Mutating a nanobody against a DUF2158 domain-containing protein

Target sequence: MHYLKMLETKMLKPADVVCLKSGGFKMTVSDSTETHAKCIWHDKEGVLHEESFSIDLLEIAESKSGMLCRPRK

Starting nanobody: QVQLQESGGGLVQAGGSLRLSCAASGSTFNILSMGWYRQAPGKEREFVATIMWAGVTWYADSVKGRFTISRDNAKNTVYLQMNSLKPEDTAVYYCAVYVRSRGRPSRIEEYWGQGTQVTVSS

Backbone model:
């Protein structure tokens, strides 16, 4: 039962589109572990950024369009 | 190493369309994003559009709704469809490609094309 619950835990994988729960740029996952995801995005000036975040700070982006994630209601 | 071949530039009247292409060859398995930038005479280079390998696209506000970036994964080629062209779009357009290196430590490397001229007459 614990194995099935762990499989139901959100797992981020390469190509997932995510954002910080606090909002900000939409980011693409390049690599992940059980605890962290390496995320890549372009800012408004077109500069590419790469950072690693705890998965607890991330959520799947609700939309494929637009540069920014909206804060949750 | 990545080599870029740009094409599709030229002279067009205002209101017209052009399609730019940029083909990437060489070490292309690790391409993270491809994009277009432009530089008009006497101005700084500005961002136009990018596309991530996962398909997320971004556009500068000045081109949104008129330009469309797309990719052909089989050819490692990025396109910029430019519609409703204005004289203000006149610039050299550069393709850029961002690649994760195979080295240790790995790094993100950027490669640039030599540019293609787009001229929009009124």
């Amino acid at each position: 039962m614990h194995y099935l619950k762990m499989l139901e835990t959100k797992m981020l994988k390469p190509a997932d589109v995510v954002c910080l729960k606090s909002g900000g740029f939409k980011m693409t996952v390049s690599d992940s572990t059980e605890t962290h995801a390496k995320c890549i995005w372009h800012d408004k000036e077109g500069v590419l950024h790469e950072e690693s975040f705890s998965i607890d700070l991330l959520e799947i982006a609700e939309s494929k369009s637009g540069m920014l994630c909206r804060p949750r209601k | 190493q990545v080599q870029l071949q740009e094409s599709g530039g030229g002279l067009v009247q205002a209101g017209g369309s052009l399609r730019l292409s940029c083909a990437a060859s060489g070490s292309t398995f690790n391409i993270l994003s491809m994009g277009w930038y432009r530089q008009a005479p006497g101005k700084e280079r500005e961002f136009v559009a990018t596309i991530m390998w996962a398909g997320v696209t971004w556009y500068a506000d000045s081109v949104k709704g008129r330009f469309t970036i797309s990719r052909d994964n089989a050819k490692n080629t990025v396109y910029l469809q430019m519609n409703s062209l204005k004289p203000e779009d006149t610039a050299v357009y550069y393709c850029a490609v961002y690649v994760r290196s195979r080295g240790r430590p790995s790094r993100i490397e950027e490669y640039w094309g030599q540019g293609t001229q787009v001229t929009v007459s009124s």

The site lay mostly on the target's strands. The nanobody's CDR1 met target Ile40 and His42, CDR2 covered a patch including Ala15, Thr28 and Trp41, and CDR3 reached Leu48 and Glu50. Framework residues rested against target Glu45 and Gly46. Numbering is sequential along each chain, and all mutations are in the nanobody. Every structure and binding effect here was computed, not measured.

1. Following L32M, the target was predicted to be bound less well than by the starting design. Leu32 in CDR1 had rested against target Ile40, whereas the methionine variant could not be placed reliably. A branched side chain may fit that hydrophobic spot better than a flexible, linear one.

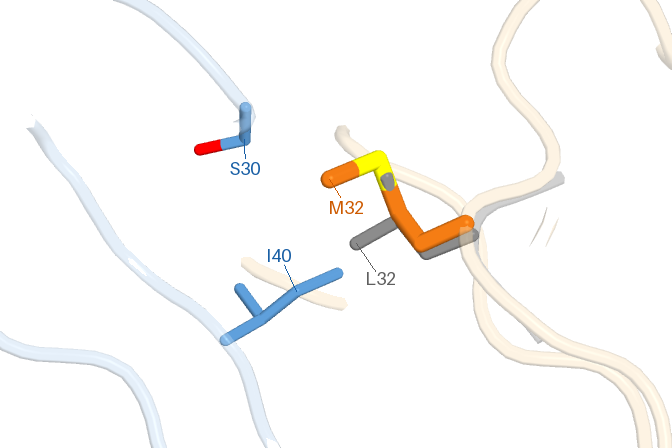
L32M near target Ser30 and Ile40, with the old side chain gray, the new one orange and target residues blue. These views use one predicted model apiece and draw its polar contacts as dashes; the description keeps to bonds found in a majority of the models.

2. The S33H mutation compromised predicted affinity. Ser33 in CDR1 had hydrogen-bonded to target His42, and with histidine there the binding mode became uncertain. Histidine can hydrogen-bond too, but its ring probably could not reproduce the geometry of a short hydroxyl side chain.

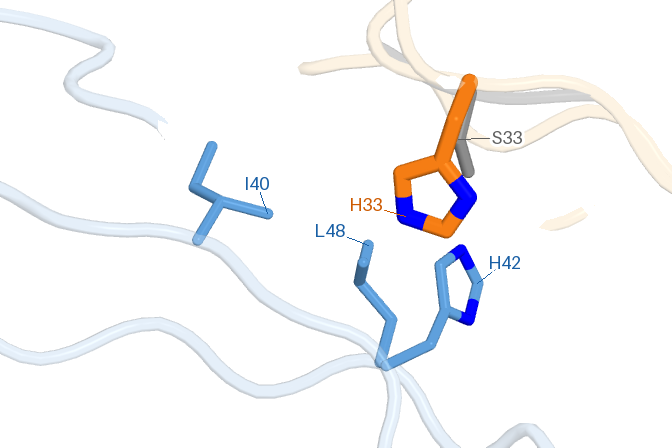
S33H laid onto the earlier design's pose, with target Ile40, His42 and Leu48.

3. With S33Y in place, predicted binding fell sharply, and again no dependable complex emerged. Tyrosine carries its hydroxyl much farther from the backbone, so it was probably too long to replace serine's bond to target His42.

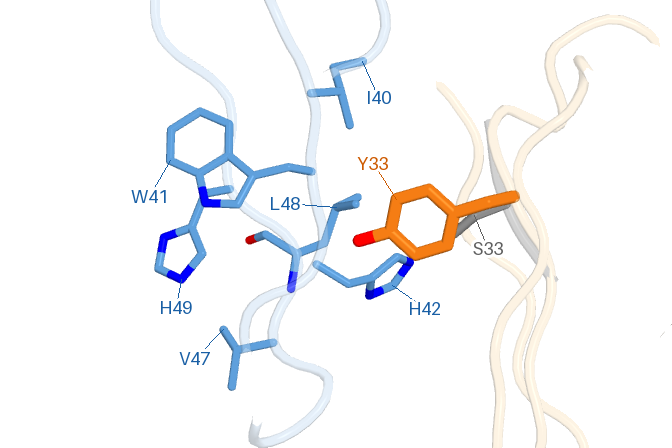
S33Y laid onto the earlier design's pose, with nearby target residues including Ile40, His42 and Leu48.

4. Following W58D, modelled binding was far weaker. Trp58 in CDR2 had lain against target Lys26, Gly66 and Met67, while the aspartate variant had no trustworthy placement. A small charged group was presumably a poor substitute for a broad ring, even with a lysine nearby.

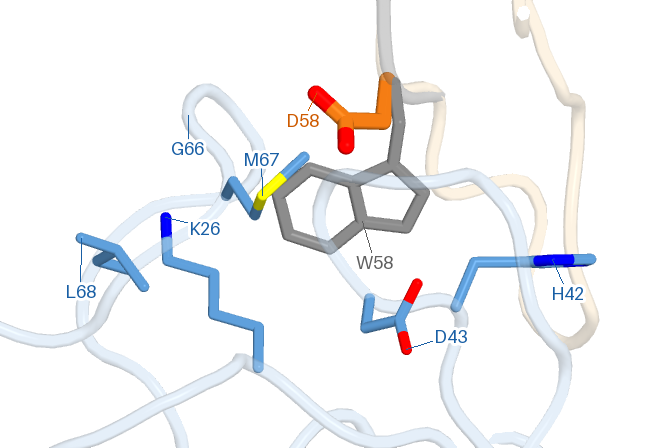
W58D laid onto the earlier design's pose, with nearby target residues including Lys26, Gly66 and Met67.

5. The Y98V mutation cut predicted affinity severely. Tyr98 in CDR3 had contacted target His42 and Leu48, and with valine the pose was left unresolved. Valine is hydrophobic but probably lacked the reach and flat face to cover those residues.

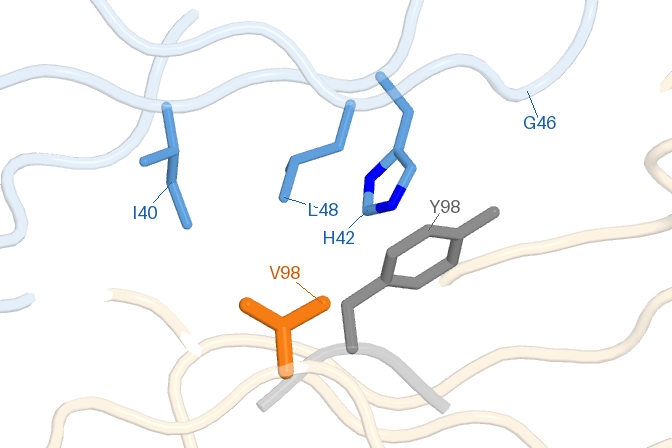
Y98V with target Ile40, His42, Gly46 and Leu48.

6. With W53F+Y98W in place, predicted binding rose, and this candidate became the working design. In CDR2, Phe53 kept the tryptophan's contacts with target Thr28, Ser30 and Ile40, but exchanged Val29 for Ala15. Trp98 covered target His42 and Leu48, as tyrosine had. The resized rings may have fitted better, though neither mutation could be credited alone.

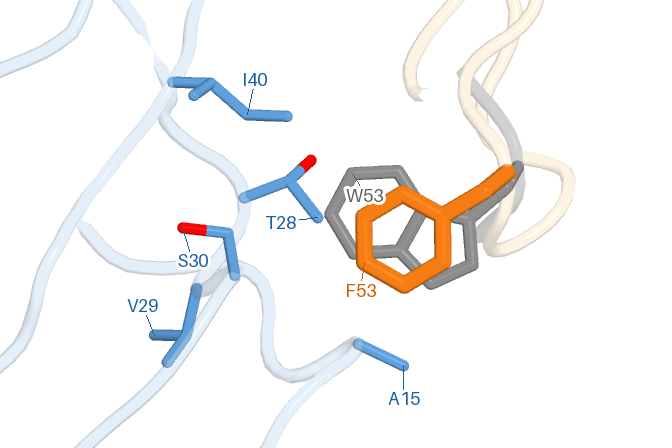
W53F with target Ala15, Thr28, Val29, Ser30 and Ile40.

7. Following S33M, the target was expected to be bound far less well than by the working design. Met33 touched target His42 and Leu48 but lost serine's hydrogen bond. Nanobody Phe47 and Thr50 made new interactions with His42, while Trp98 lost hold of it. The longer side chain apparently disturbed the fit around that histidine.

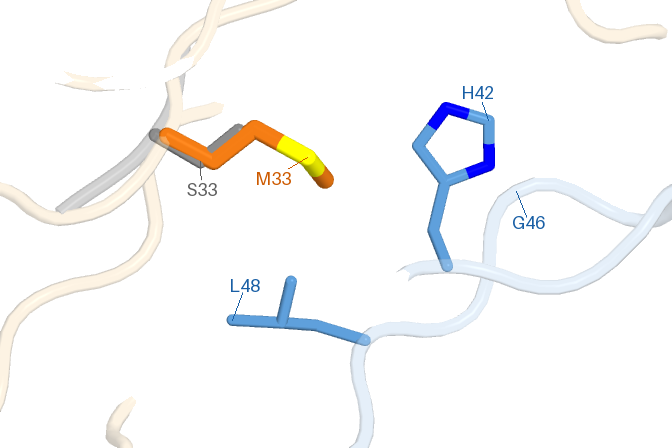
S33M with target His42, Gly46 and Leu48.

8. The F53R+R100Y pair lowered predicted affinity. Arg53 made no lasting target contact, abandoning phenylalanine's partly hydrophobic patch. In CDR3, Tyr100 hydrogen-bonded to target Ser30 and Glu50, replacing an arginine that had formed a salt bridge with Glu50 while sitting near the like-charged Lys38. Nanobody Tyr37 and Trp58 also lost some packing. Either mutation, or both, could have been responsible.

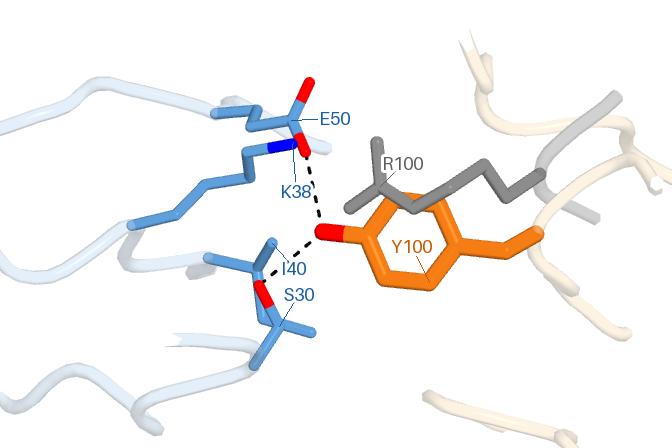
R100Y with target Ser30, Lys38, Ile40 and Glu50.

9. With S33G in place, computed binding dropped steeply and the nanobody could not be positioned with confidence. Glycine cannot crowd anything, so bulk alone did not explain the losses at this position. Serine's hydrogen bond to target His42 probably mattered in itself, although glycine may also have loosened the loop.

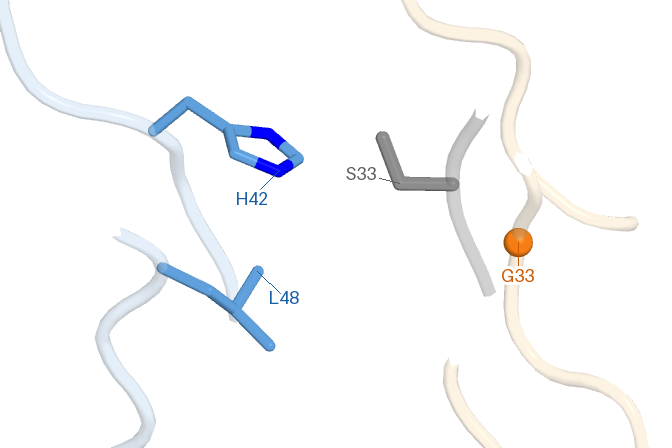
S33G with target His42 and Leu48.

10. Following L32A, predicted binding was weaker than the working design's. Alanine only grazed target Ile40, which leucine had packed against. Together with the methionine result, this suggested that both reach and shape counted here.

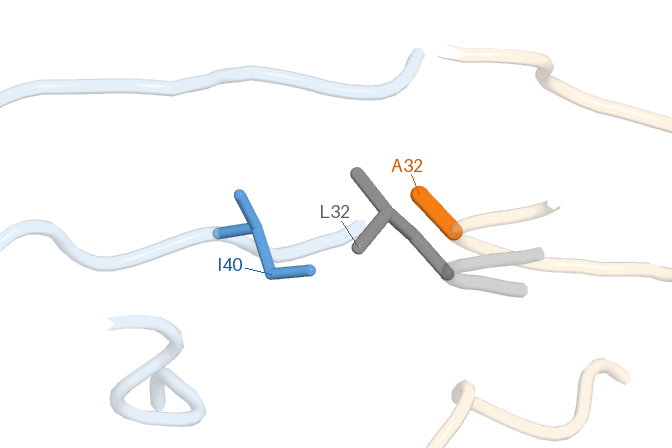
L32A with target Ile40.

11. The A54S mutation boosted predicted affinity and was carried forward. Ser54 in CDR2 kept alanine's contact with target Ala15, added packing and a hydrogen bond with Thr28, and made a backbone hydrogen bond to Lys64. Nanobody Met52 gained target His42 and Phe53 gained Pro14, while Trp58 lost Lys26. The likely benefit was a hydroxyl that could pair with the threonine while adding little bulk.

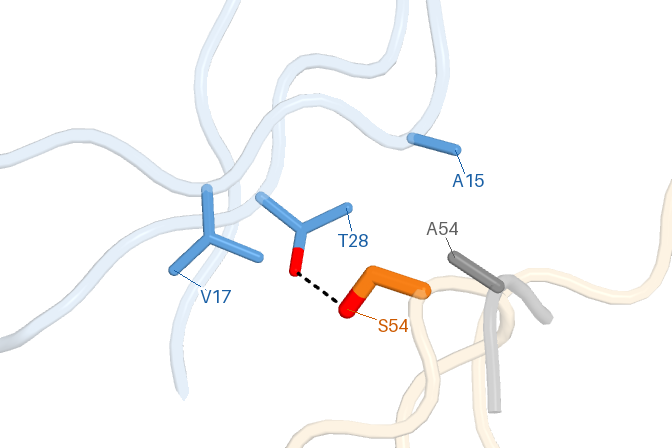
A54S with target Ala15, Val17 and Thr28.

12. With L32Y+F53Y in place, modelled binding fell. Tyr32 retained target Ile40 and added Ser30. Tyr53 hydrogen-bonded to the backbone of target Val29 but gave up Pro14 and Ile40, and nanobody Arg100 lost its hydrogen bond to Ser30. The new contacts apparently did not repay those lost, though the two mutations' effects could not be separated.

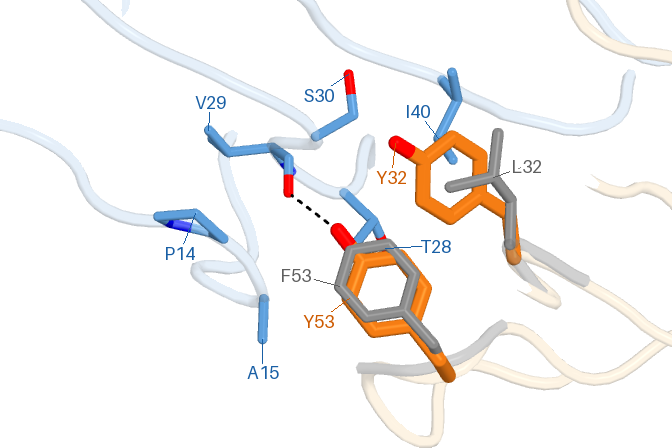
L32Y+F53Y with nearby target residues including Pro14, Val29, Ser30 and Ile40.

13. Following W58Y, the target was predicted to be bound more tightly, and the working design took on this mutation. Trp58 had been touching target Gly66 and Met67. Tyr58 kept Met67, settled against Trp41 and His42, and hydrogen-bonded to the backbone of Lys26. Nanobody Phe47 also picked up target Lys44. Unlike aspartate, tyrosine preserved an aromatic face, and its hydroxyl plausibly anchored it.

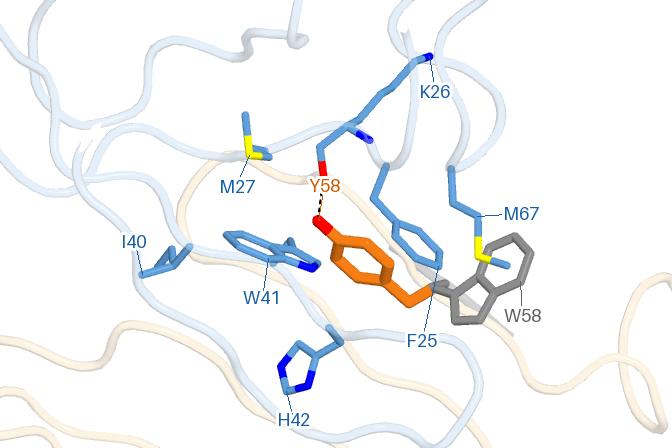
W58Y with nearby target residues including Lys26, Trp41, His42 and Met67.

14. The F29S mutation left predicted affinity about the same and was not kept. Neither side chain at this CDR1 position engaged the target consistently, which probably explained why such a large chemical change mattered so little.

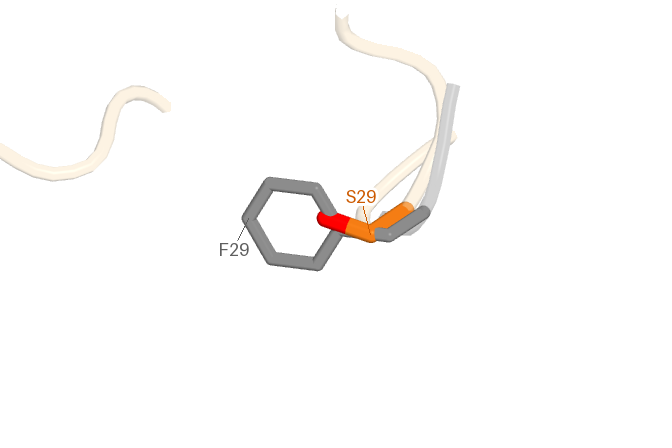
F29S, with no target residue close enough to be drawn.

15. With S54P in place, predicted binding declined. Proline touched target Ala15, Val17 and Thr28 but lacked serine's hydrogen bond to Thr28. Neighboring nanobody Phe53 traded its packing against that threonine for a backbone hydrogen bond. As with alanine, the missing hydroxyl was a likely cost, and proline may also have constrained the loop.

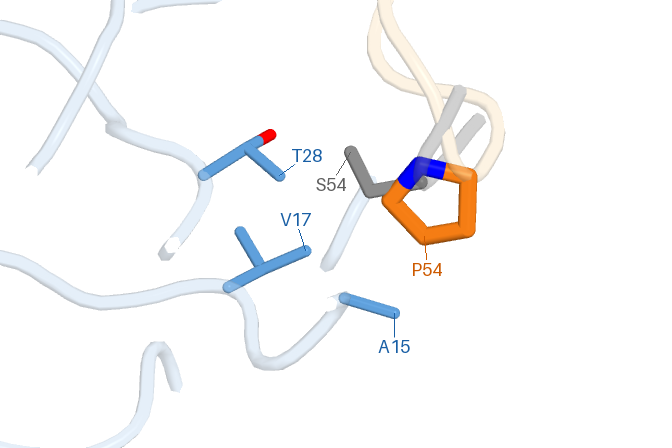
S54P with target Ala15, Val17 and Thr28.

16. Following N30G+W98F, the target was expected to be bound about as well as by the working design, which stayed unchanged. Nanobody position 30 in CDR1 made no stable contact before or after. Phe98 still covered target His42 and Leu48, although nanobody Ser33 lost its packing against His42. At least in this pairing, a smaller aromatic ring seemed sufficient.

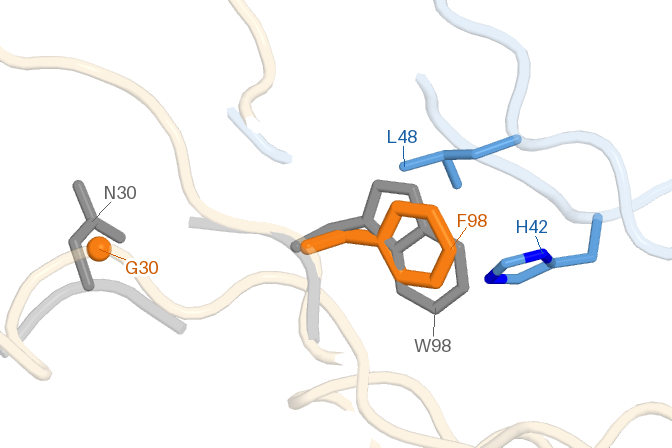
N30G+W98F with target His42 and Leu48.

The best design was candidate 13, carrying W53F+A54S+W58Y+Y98W. It was predicted to bind far better than the starting nanobody, with a confidently modelled interface.

Final nanobody: QVQLQESGGGLVQAGGSLRLSCAASGSTFNILSMGWYRQAPGKEREFVATIMFSGVTYYADSVKGRFTISRDNAKNTVYLQMNSLKPEDTAVYYCAVWVRSRGRPSRIEEYWGQGTQVTVSS

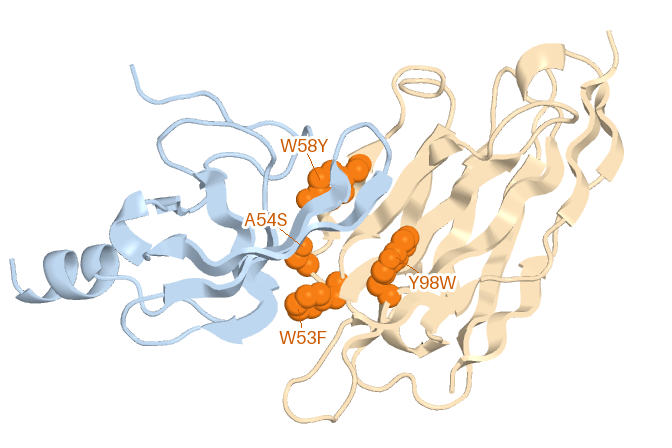
The final complex, with the target pale blue, the nanobody pale orange and side chains that differ from the start as orange spheres.

Overall, the predictions favored a binder that surrounded target His42, with Ser33 supplying a short hydrogen bond and an aromatic residue at 98 spanning His42 and Leu48. They favored Leu32 against target Ile40, Ser54 bonding to Thr28, and Tyr58 combining ring packing against Trp41, His42 and Met67 with a bond to the Lys26 backbone. Phe53 over target Pro14, Ala15 and Thr28, and Arg100 paired with Glu50, were also part of the best design, but were only ever changed alongside other mutations. Nanobody positions 29 and 30 appeared tolerant.

The changes to avoid, by these predictions, were enlarging or removing the Ser33 side chain, putting methionine or alanine at 32 or proline at 54, and replacing the rings at 58 and 98 with short side chains such as aspartate and valine.